Substitutions in a minibinder directed at a Thermofilaceae ParB/Sulfiredoxin domain-containing protein

Target, ParB/Sulfiredoxin domain-containing protein from Thermofilaceae (possibly a single domain of it): MCMNDLKVTLVDISSIKPHEMYMEDHVRLILEDLKSREVLVKPVVVEREKLVLLDGHHRFEAFRRLRLKVIPAVLVDYWDPRIVVKSWRNGVEFDKREVLRRAVKGELFPPKTTRHVFVDGGVERHISEVVPVVNVSLSRLAAVKWVEVR

Starting minibinder: QKITMEELFKVFDKIEENEKDVEKIRELIKRVLKRIGGPEYKEFREKLKTLTSAKELKKLFVRIMLRKFGKDL

Structure prediction before any mutation:
């Protein structure tokens, strides 16, 4: 996966499966920013096979509360070895299969459990740092009447 | 010394309760910026002086909260 090749698509929010619980105060902050700015600055990150949410849990929940039907997302190949999931608590690598299992079964991790990083050329970056800025208008997203599933 | 997200939301609630008193809102934000400190908040301190409406001041405060805690989101 090349950073310049990442595509942003609109995904049906009801199809996305979170893997981690959100924090209420973080959702509140995102909601106030969205109401004030009226754009989503960066897409969420979703793995492409089961539509498990990898990054953006607070933006995802904020969109649900705003009753938006679609969310801009980057769909990634979760089995790309450059994508690594680590523990916030001790930095130890998590098993990607456990992330997927939890999401599919609805057995969410506590908040601030996982962080997804992209490792390329020995340099580690949080996965949110490798996705493009999109600045997508919330009013345009609210007008969408059908969903493109990828 | 370290300001928390909970404390910032208490200030935000006071801002909303006082939306007709622009100078009270300005003072609430000024106290927060003084407590946070740091050169990376200089632009907010300058903008605070020039904004004239409660709506604009509230938007400024949301941006301050995002600067302080946005990396955790």
């Amino acid at each position: 996966m090349c950073m310049n090749d990442l595509k942003v698509t609109l995904v049906d929010i009801s199809s996305i499966k979170p893997h981690e619980m959100y924090m209420e105060d973080h959702v509140r902050l995102i909601l106030e920013d969205l109401k004030s700015r009226e754009v989503l600055v960066k897409p969420v990150v979703v793995e492409r096979e089961k539509l498990v949410l990898l990054d953006g849990h607070h933006r995802f929940e904020a969109f649900r509360r705003l009753r938006l039907k679609v969310i801009p997302a980057v769909l990634v190949d979760y089995w790309d070895p450059r994508i690594v999931v680590k523990s916030w608590r001790n930095g130890v690598e998590f098993d990607k299969r456990e992330v997927l299992r939890r999401a599919v079964k609805g057995e969410l991790f506590p908040p601030k459990t996982t962080r997804h990083v992209f490792v390329d050329g020995g340099v580690e970056r949080h996965i949110s740092e490798v996705v493009p800025v999109v600045n997508v208008s919330l009013s345009r997203l609210a007008a969408v009447k059908w969903v493109e599933v990828r | 010394q370290k300001i928390t997200m909970e404390e910032l939301f208490k200030v935000f609630d006071k801002i909303e309760e006082n939306e007709k008193d622009v100078e009270k809102i300005r003072e609430l934000i000024k106290r927060v910026l003084k407590r946070i400190g740091g050169p990376e908040y200089k632009e907010f301190r300058e903008k605070l002086k020039t904004l004239t409406s409660a709506k604009e001041l509230k938007k400024l405060f949301v941006r301050i909260m995002l600067r302080k805690f946005g990396k955790d989101l």

All structures and effects described here come from computation, and none has been measured experimentally.

Round 1. The starting design, which serves as the first baseline, receives glutamate in place of Asp72, a binder loop residue that only grazes target His26. The variant ranks about the same, and the substitution is not kept. Glu72 forms a salt bridge with target Lys112, presumably through its longer reach. An ion pair this near the chain end may be too mobile and exposed to add much.

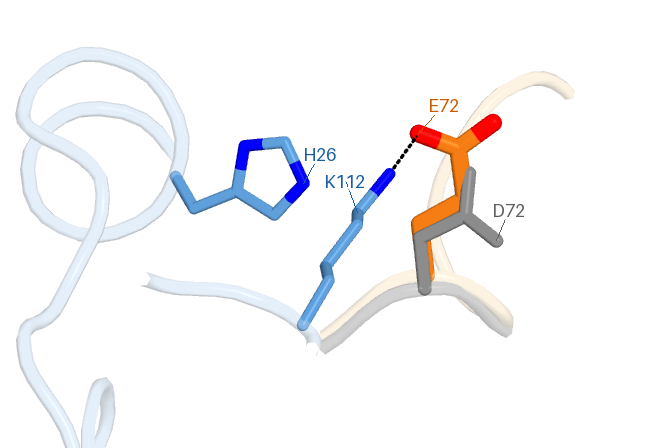
Glutamate in place of Asp72 with target His26 and Lys112, showing the old side chain in gray, the new one in orange and target residues in blue. Dashes in these pictures mark polar contacts in a single prediction; only those that persist from model to model count as bonds in the text.

Round 2. The binder takes glycine in place of Lys20 (loop), glutamate in place of Pro39 (helix 3) and isoleucine in place of Val62 (helix 4). Of the old residues, only Val62 is in sustained contact with the target, at Glu32 and Asp33. Predicted affinity increases, and this variant becomes the baseline. Ile62 meets the same partners, while Gly20 and Glu39 stay out of the interface. The extra carbon of isoleucine may fill the space against the target helix more fully, but the other substitutions could also contribute through the binder's fold.

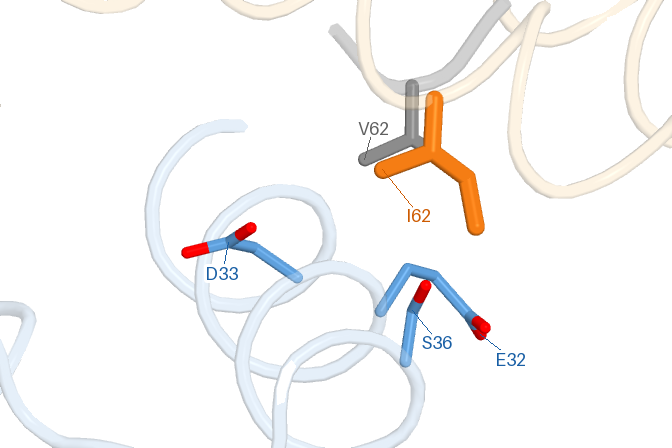
Isoleucine in place of Val62, with target Glu32, Asp33 and Ser36.

Round 3. This variant has tryptophan in place of Phe9, isoleucine in place of Phe12 and leucine in place of Ile62. Phe9, in helix 1, lies against target Asp25, Arg28 and Leu29; Phe12, a turn further along, meets target Glu32; and Ile62 meets target Glu32 and Asp33. The design ranks far worse and is dropped. No reliable binding arrangement is predicted, so new contacts cannot be assigned. All three residues remain hydrophobic, which suggests that shape matters, although no single substitution can be blamed.

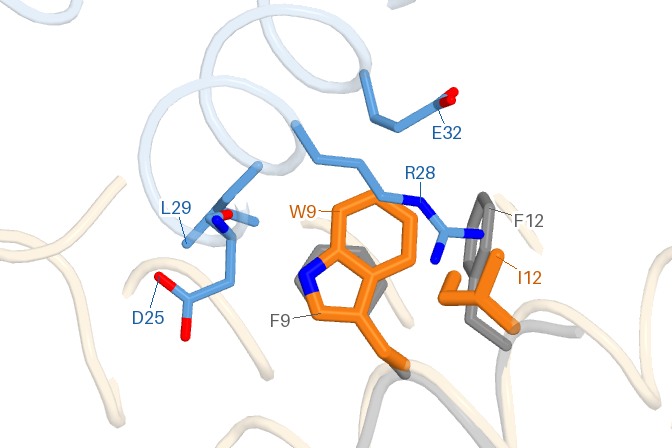
Tryptophan in place of Phe9 and isoleucine in place of Phe12, overlaid on the baseline pose with target Asp25, Arg28, Leu29 and Glu32.

Round 4. Methionine is introduced in place of both Leu28 and Leu66 of the binder. Leu28, in helix 2, has no lasting contact with the target, whereas Leu66, in helix 4, rests on target Leu29 and Asp33. Predicted affinity increases greatly, and both methionines enter the baseline. Met66 keeps the same partners, and Met28 remains outside the interface. A flexible, unbranched side chain may settle around target Leu29 more closely than leucine does, though an indirect effect of Met28 cannot be excluded.

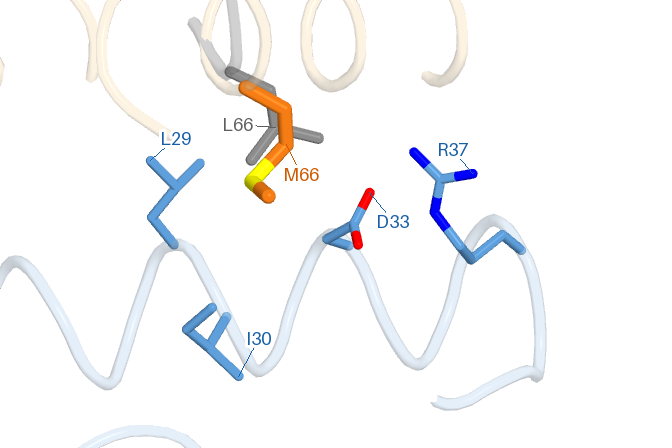
Methionine in place of Leu66, with target Leu29, Ile30, Asp33 and Arg37.

Round 5. The substitutions are leucine in place of Phe12, leucine in place of Lys59 and isoleucine in place of Leu73. Phe12 contacts target Glu32, and Lys59, in helix 4, brushes target Ser36. The C-terminal Leu73 nestles against target His26, Leu29 and Ile30, and its backbone hydrogen-bonds to target Arg59. The result ranks far worse, leaving the baseline unchanged. Its placement on the target is uncertain. Loss of the aromatic ring or a poorer fit of the β-branched terminal residue could each be responsible, and the change at Lys59 cannot be ruled out.

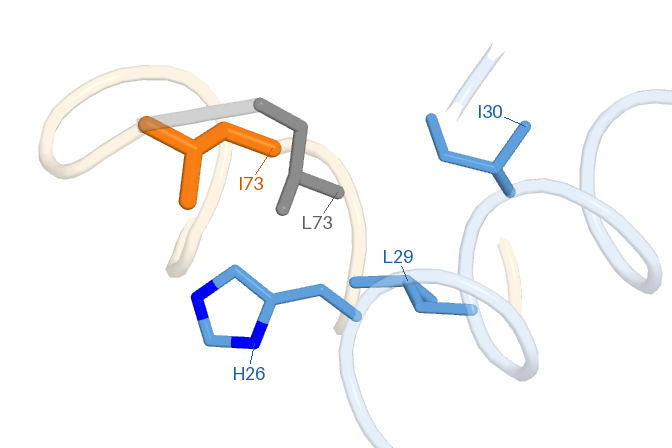
Isoleucine in place of Leu73, overlaid on the baseline pose with target His26, Leu29 and Ile30.

Round 6. Helix 1 receives isoleucine in place of Phe9 and threonine in place of Asp13. Phe9 covers target Asp25, Arg28 and Leu29, and Asp13 forms a salt bridge with the same arginine. Predicted affinity decreases sharply, and neither substitution is retained. The model yields no dependable complex. The pair probably weakens both the nonpolar and the ionic hold on target Arg28, and β-branched residues are also less suited to a helix.

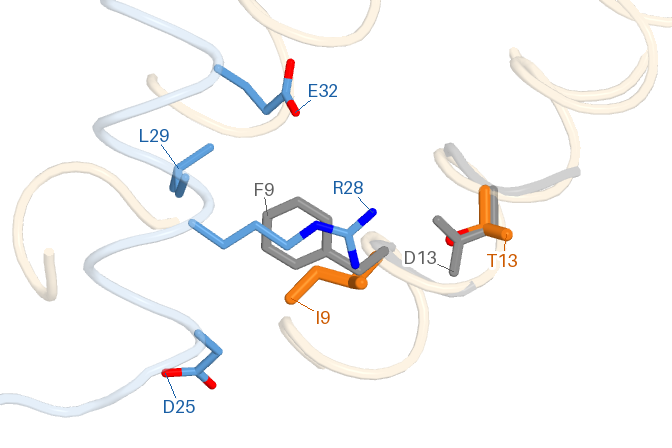
Isoleucine in place of Phe9 and threonine in place of Asp13, overlaid on the baseline pose with target Asp25, Arg28, Leu29 and Glu32.

Round 7. The only substitution is leucine in place of Phe9, the binder residue lying across target Asp25, Arg28 and Leu29. The variant ranks far worse, so phenylalanine stays. No binding mode is predicted with confidence. Since leucine is both hydrophobic and helix-friendly, the likely requirement is the size and flat face of the phenyl ring. This agrees with the results for isoleucine and the bulkier tryptophan, although those came with other changes.

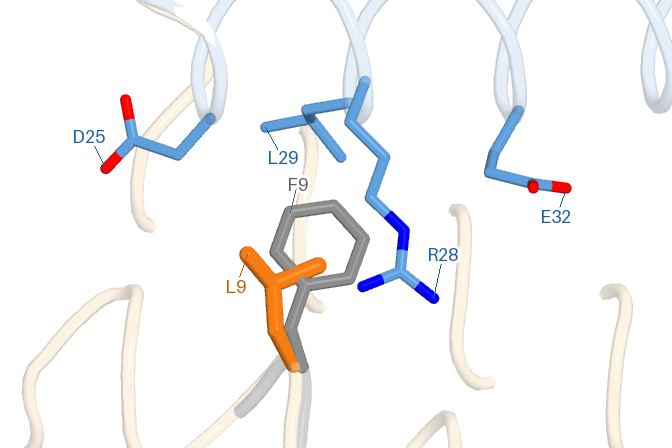
Leucine in place of Phe9, overlaid on the baseline pose with target Asp25, Arg28, Leu29 and Glu32.

Round 8. The binder carries isoleucine in place of Phe9, leucine in place of Met66 and asparagine in place of Leu73. All three old residues touch target Leu29, with Leu73 also reaching target His26 and Ile30. A large decrease in predicted affinity follows, and the baseline stands. The variant has no well-defined position on the target. Losing Phe9 could suffice, while polar asparagine would cover the nonpolar patch poorly and Leu66 reverses part of round 4.

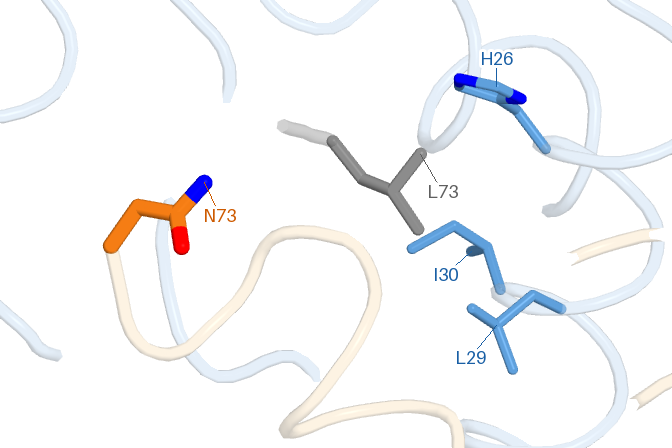
Asparagine in place of Leu73, overlaid on the baseline pose with target His26, Leu29 and Ile30.

Round 9. This round combines asparagine in place of Phe12, isoleucine in place of Met65 and asparagine in place of Met66. Phe12 sits against target Glu32, both helix 4 methionines touch target Leu29, and Met66 also meets target Asp33. The combination ranks far worse and is set aside. Its contacts cannot be modelled reliably. Short amides probably leave nonpolar surface uncovered and would be costly to bury, but the separate effects are unknown.

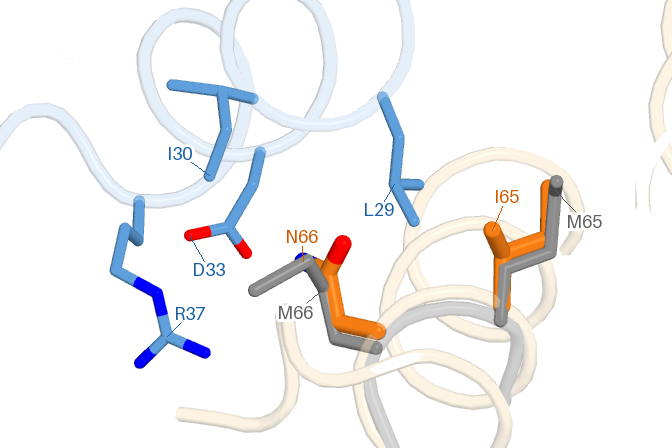
Asparagine in place of Met66 and isoleucine in place of Met65, overlaid on the baseline pose with target Leu29, Ile30, Asp33 and Arg37.

Round 10. The variant has methionine in place of Phe9, asparagine in place of Phe12 and glycine in place of Leu73. The phenylalanines together span target Asp25, Arg28, Leu29 and Glu32, while Leu73 touches target His26, Leu29 and Ile30 and bonds through its backbone to target Arg59. Predicted affinity decreases steeply, and the baseline is kept. The binder now adopts a different pose: Met9 lies against target Lys112, Asn12 skims target Met23 and Asp25, and the Gly73 backbone hydrogen-bonds to target His58. These contacts apparently do not make up for the original hydrophobic packing.

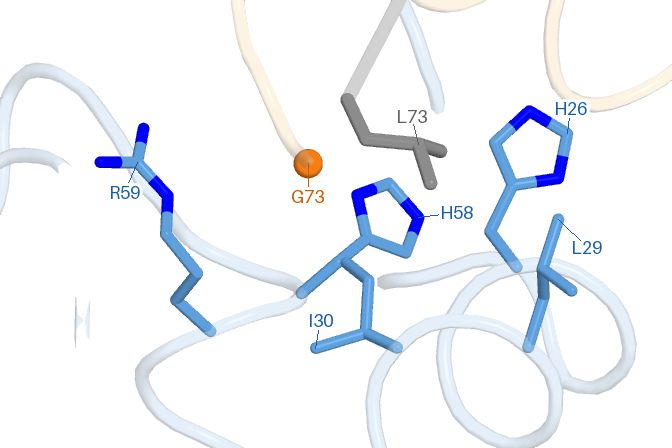
Glycine in place of Leu73, with target His26, Leu29, Ile30, His58 and Arg59.

Round 11. The binder takes valine in place of Phe9, tyrosine in place of Lys59 and alanine in place of Met66. Phe9 and Met66 both contact target Leu29, among other residues, and Lys59 lightly touches target Ser36. This design ranks far worse and is not carried forward. No convincing complex emerges. Valine and alanine are probably too small to enclose target Leu29, and any effect of Tyr59 cannot be separated from theirs.

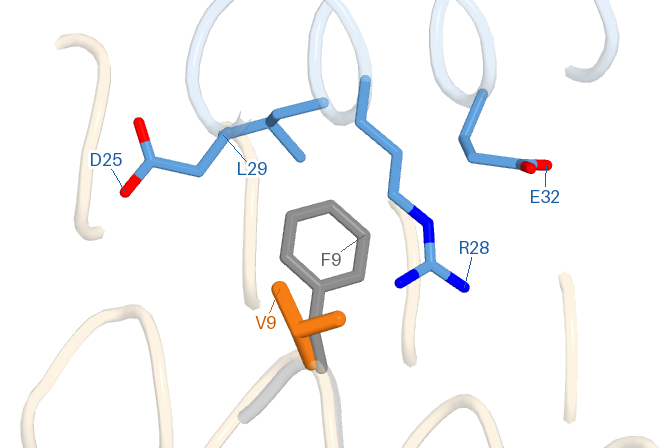
Valine in place of Phe9, overlaid on the baseline pose with target Asp25, Arg28, Leu29 and Glu32.

Round 12. Arginine is introduced in place of Glu19, a binder loop residue without persistent contact with the target. Predicted affinity decreases greatly, so glutamate remains. The binding arrangement becomes uncertain, which the contacts do not explain. The charge reversal might disturb the binder's own fold, or the predicted pose may simply be fragile, a reason for caution in interpreting the other large losses.

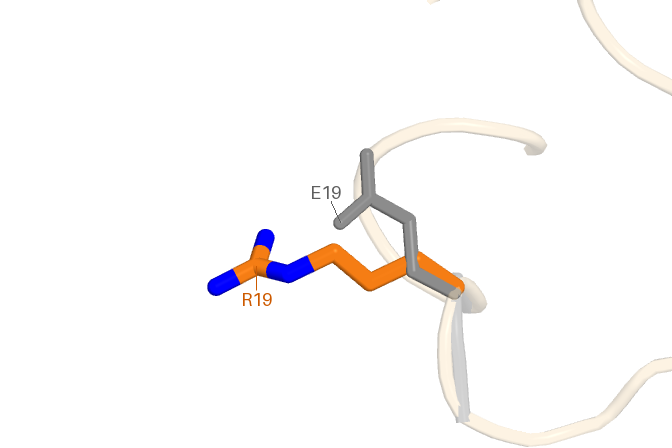
Arginine in place of Glu19, overlaid on the baseline pose, with no target residue near enough to draw.

Round 13. The substitutions are lysine in place of Arg63, tyrosine in place of Met65 and tyrosine in place of Asp72. Arg63, in helix 4, lies against target Arg37 despite their shared positive charge. Met65 touches target Leu29, and Asp72 has no stable target partner in this baseline. The variant ranks far worse and is discarded. It cannot be placed reliably on the target. A rigid tyrosine may crowd target Leu29, and lysine lacks arginine's flat, hydrogen-bonding guanidinium group, but none of the changes is tested alone.

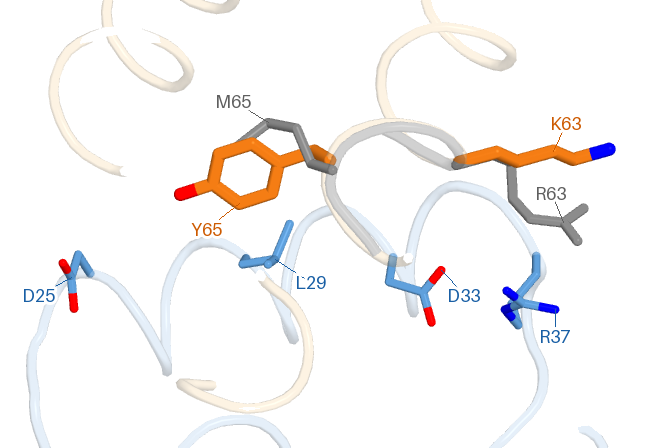
Tyrosine in place of Met65 and lysine in place of Arg63, overlaid on the baseline pose with target Asp25, Leu29, Asp33 and Arg37.

Round 14. Helix 1 receives tryptophan in place of Met5, which rests against target Asp25 and His26. There is a large decrease in predicted affinity, and methionine is retained. The model no longer settles on a credible pose. The broad, rigid indole is probably too bulky for a space that suits a slender side chain.

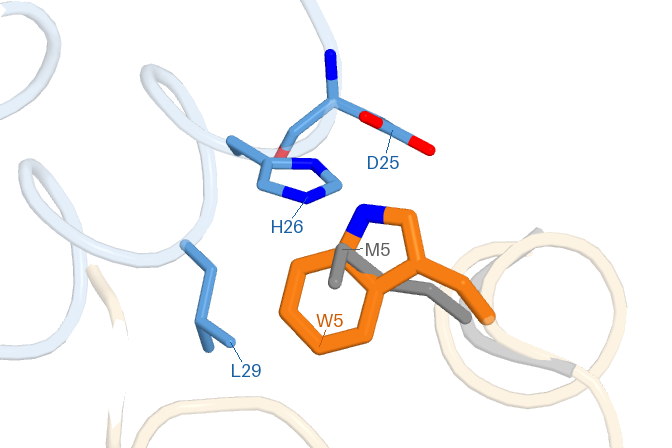
Tryptophan in place of Met5, overlaid on the baseline pose with target Asp25, His26 and Leu29.

Round 15. The binder has glutamine in place of Met66, whose target partners are Leu29 and Asp33. It ranks far worse than the baseline, which is again retained. No trustworthy contacts can be assigned. Glutamine is close to methionine in length and flexibility, so its polar tip is the likely difficulty beside target Leu29. Together with the leucine, asparagine and alanine variants, this suggests a preference for a long nonpolar side chain.

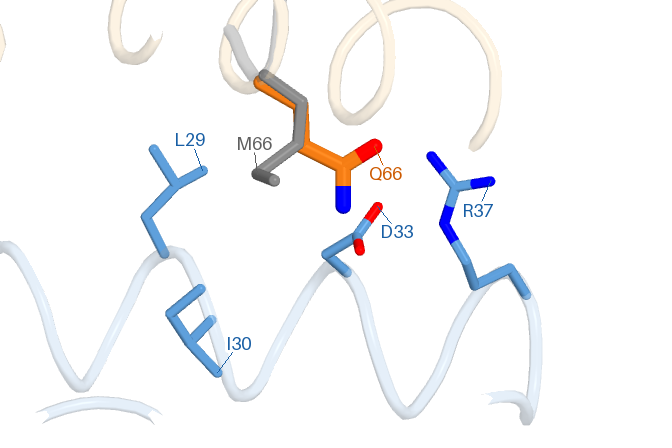
Glutamine in place of Met66, overlaid on the baseline pose with target Leu29, Ile30, Asp33 and Arg37.

Round 16. Lysine is introduced in place of Glu6, a helix 1 residue that does not consistently touch the target. Predicted affinity increases, and the variant becomes the baseline. Lys6 makes no lasting contact either, but binder Met66 now reaches target Ile30, and binder Leu73 rests against target His58. The effect appears indirect. Removing a negative charge from the helix that faces target Asp25 might help the binder seat more closely, though the contacts do not establish this.

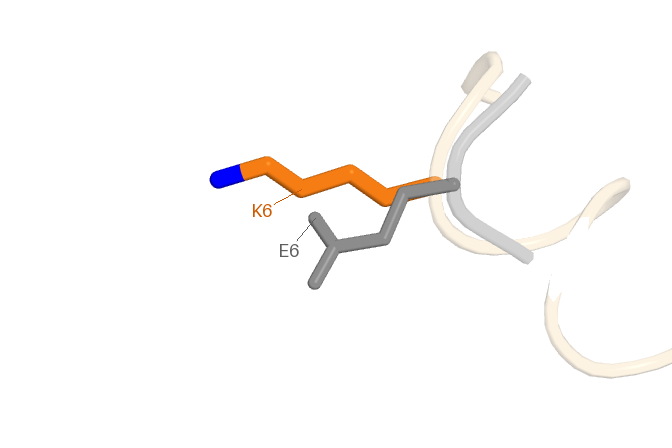
Lysine in place of Glu6, with no target residue near enough to draw.

The round 16 design is the best overall. It carries Lys6, Gly20, Met28, Glu39, Ile62 and Met66, ranks far better than the starting design, and has a confidently predicted interface.

Final minibinder: QKITMKELFKVFDKIEENEGDVEKIREMIKRVLKRIGGEEYKEFREKLKTLTSAKELKKLFIRIMMRKFGKDL

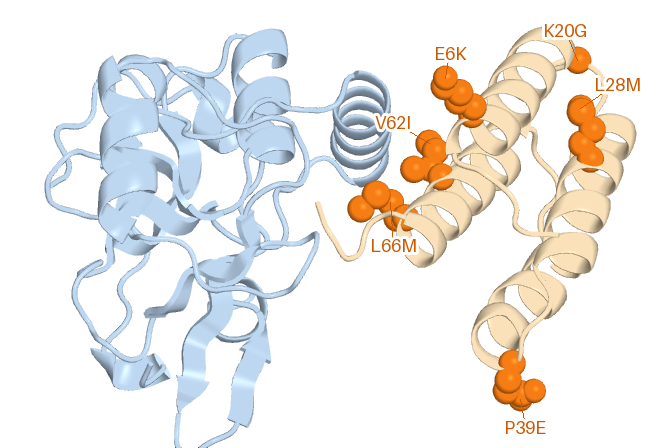
The whole final complex, with the target in pale blue, the binder in pale orange and side chains that differ from the start as orange spheres.

The predictions favor a binder that encloses Leu29 and its neighbors on the target helix running from Asp25 to Arg37, using helix 1, helix 4 and the C-terminus. Single substitutions give the firmest support to phenylalanine at binder position 9, over target Asp25, Arg28 and Leu29; a long nonpolar methionine at 66, against target Leu29, Ile30 and Asp33; and a slender methionine at 5, beside target Asp25 and His26. Binder Phe12, Ile62, Met65 and Leu73 complete the nonpolar surface, though they are changed only in combinations. Leu73 covers target His26, Leu29, Ile30 and His58 and hydrogen-bonds to target Arg59 through its backbone.

At the rim, the final model pairs binder Asp13 with target Arg28, while binder Arg63 forms a salt bridge with target Asp33 and a hydrogen bond with target Ser36. Like charges remain close between binder Glu16 and target Glu32, and between binder Arg63 and target Arg37, so the design tolerates them. The predictions disfavor replacing the phenyl ring at binder position 9, adding bulk at 5 or putting a polar group at 66, and an added salt bridge at 72 brings no evident gain. Charges outside the interface also matter, with lysine favored at binder position 6 and arginine strongly disfavored at 19.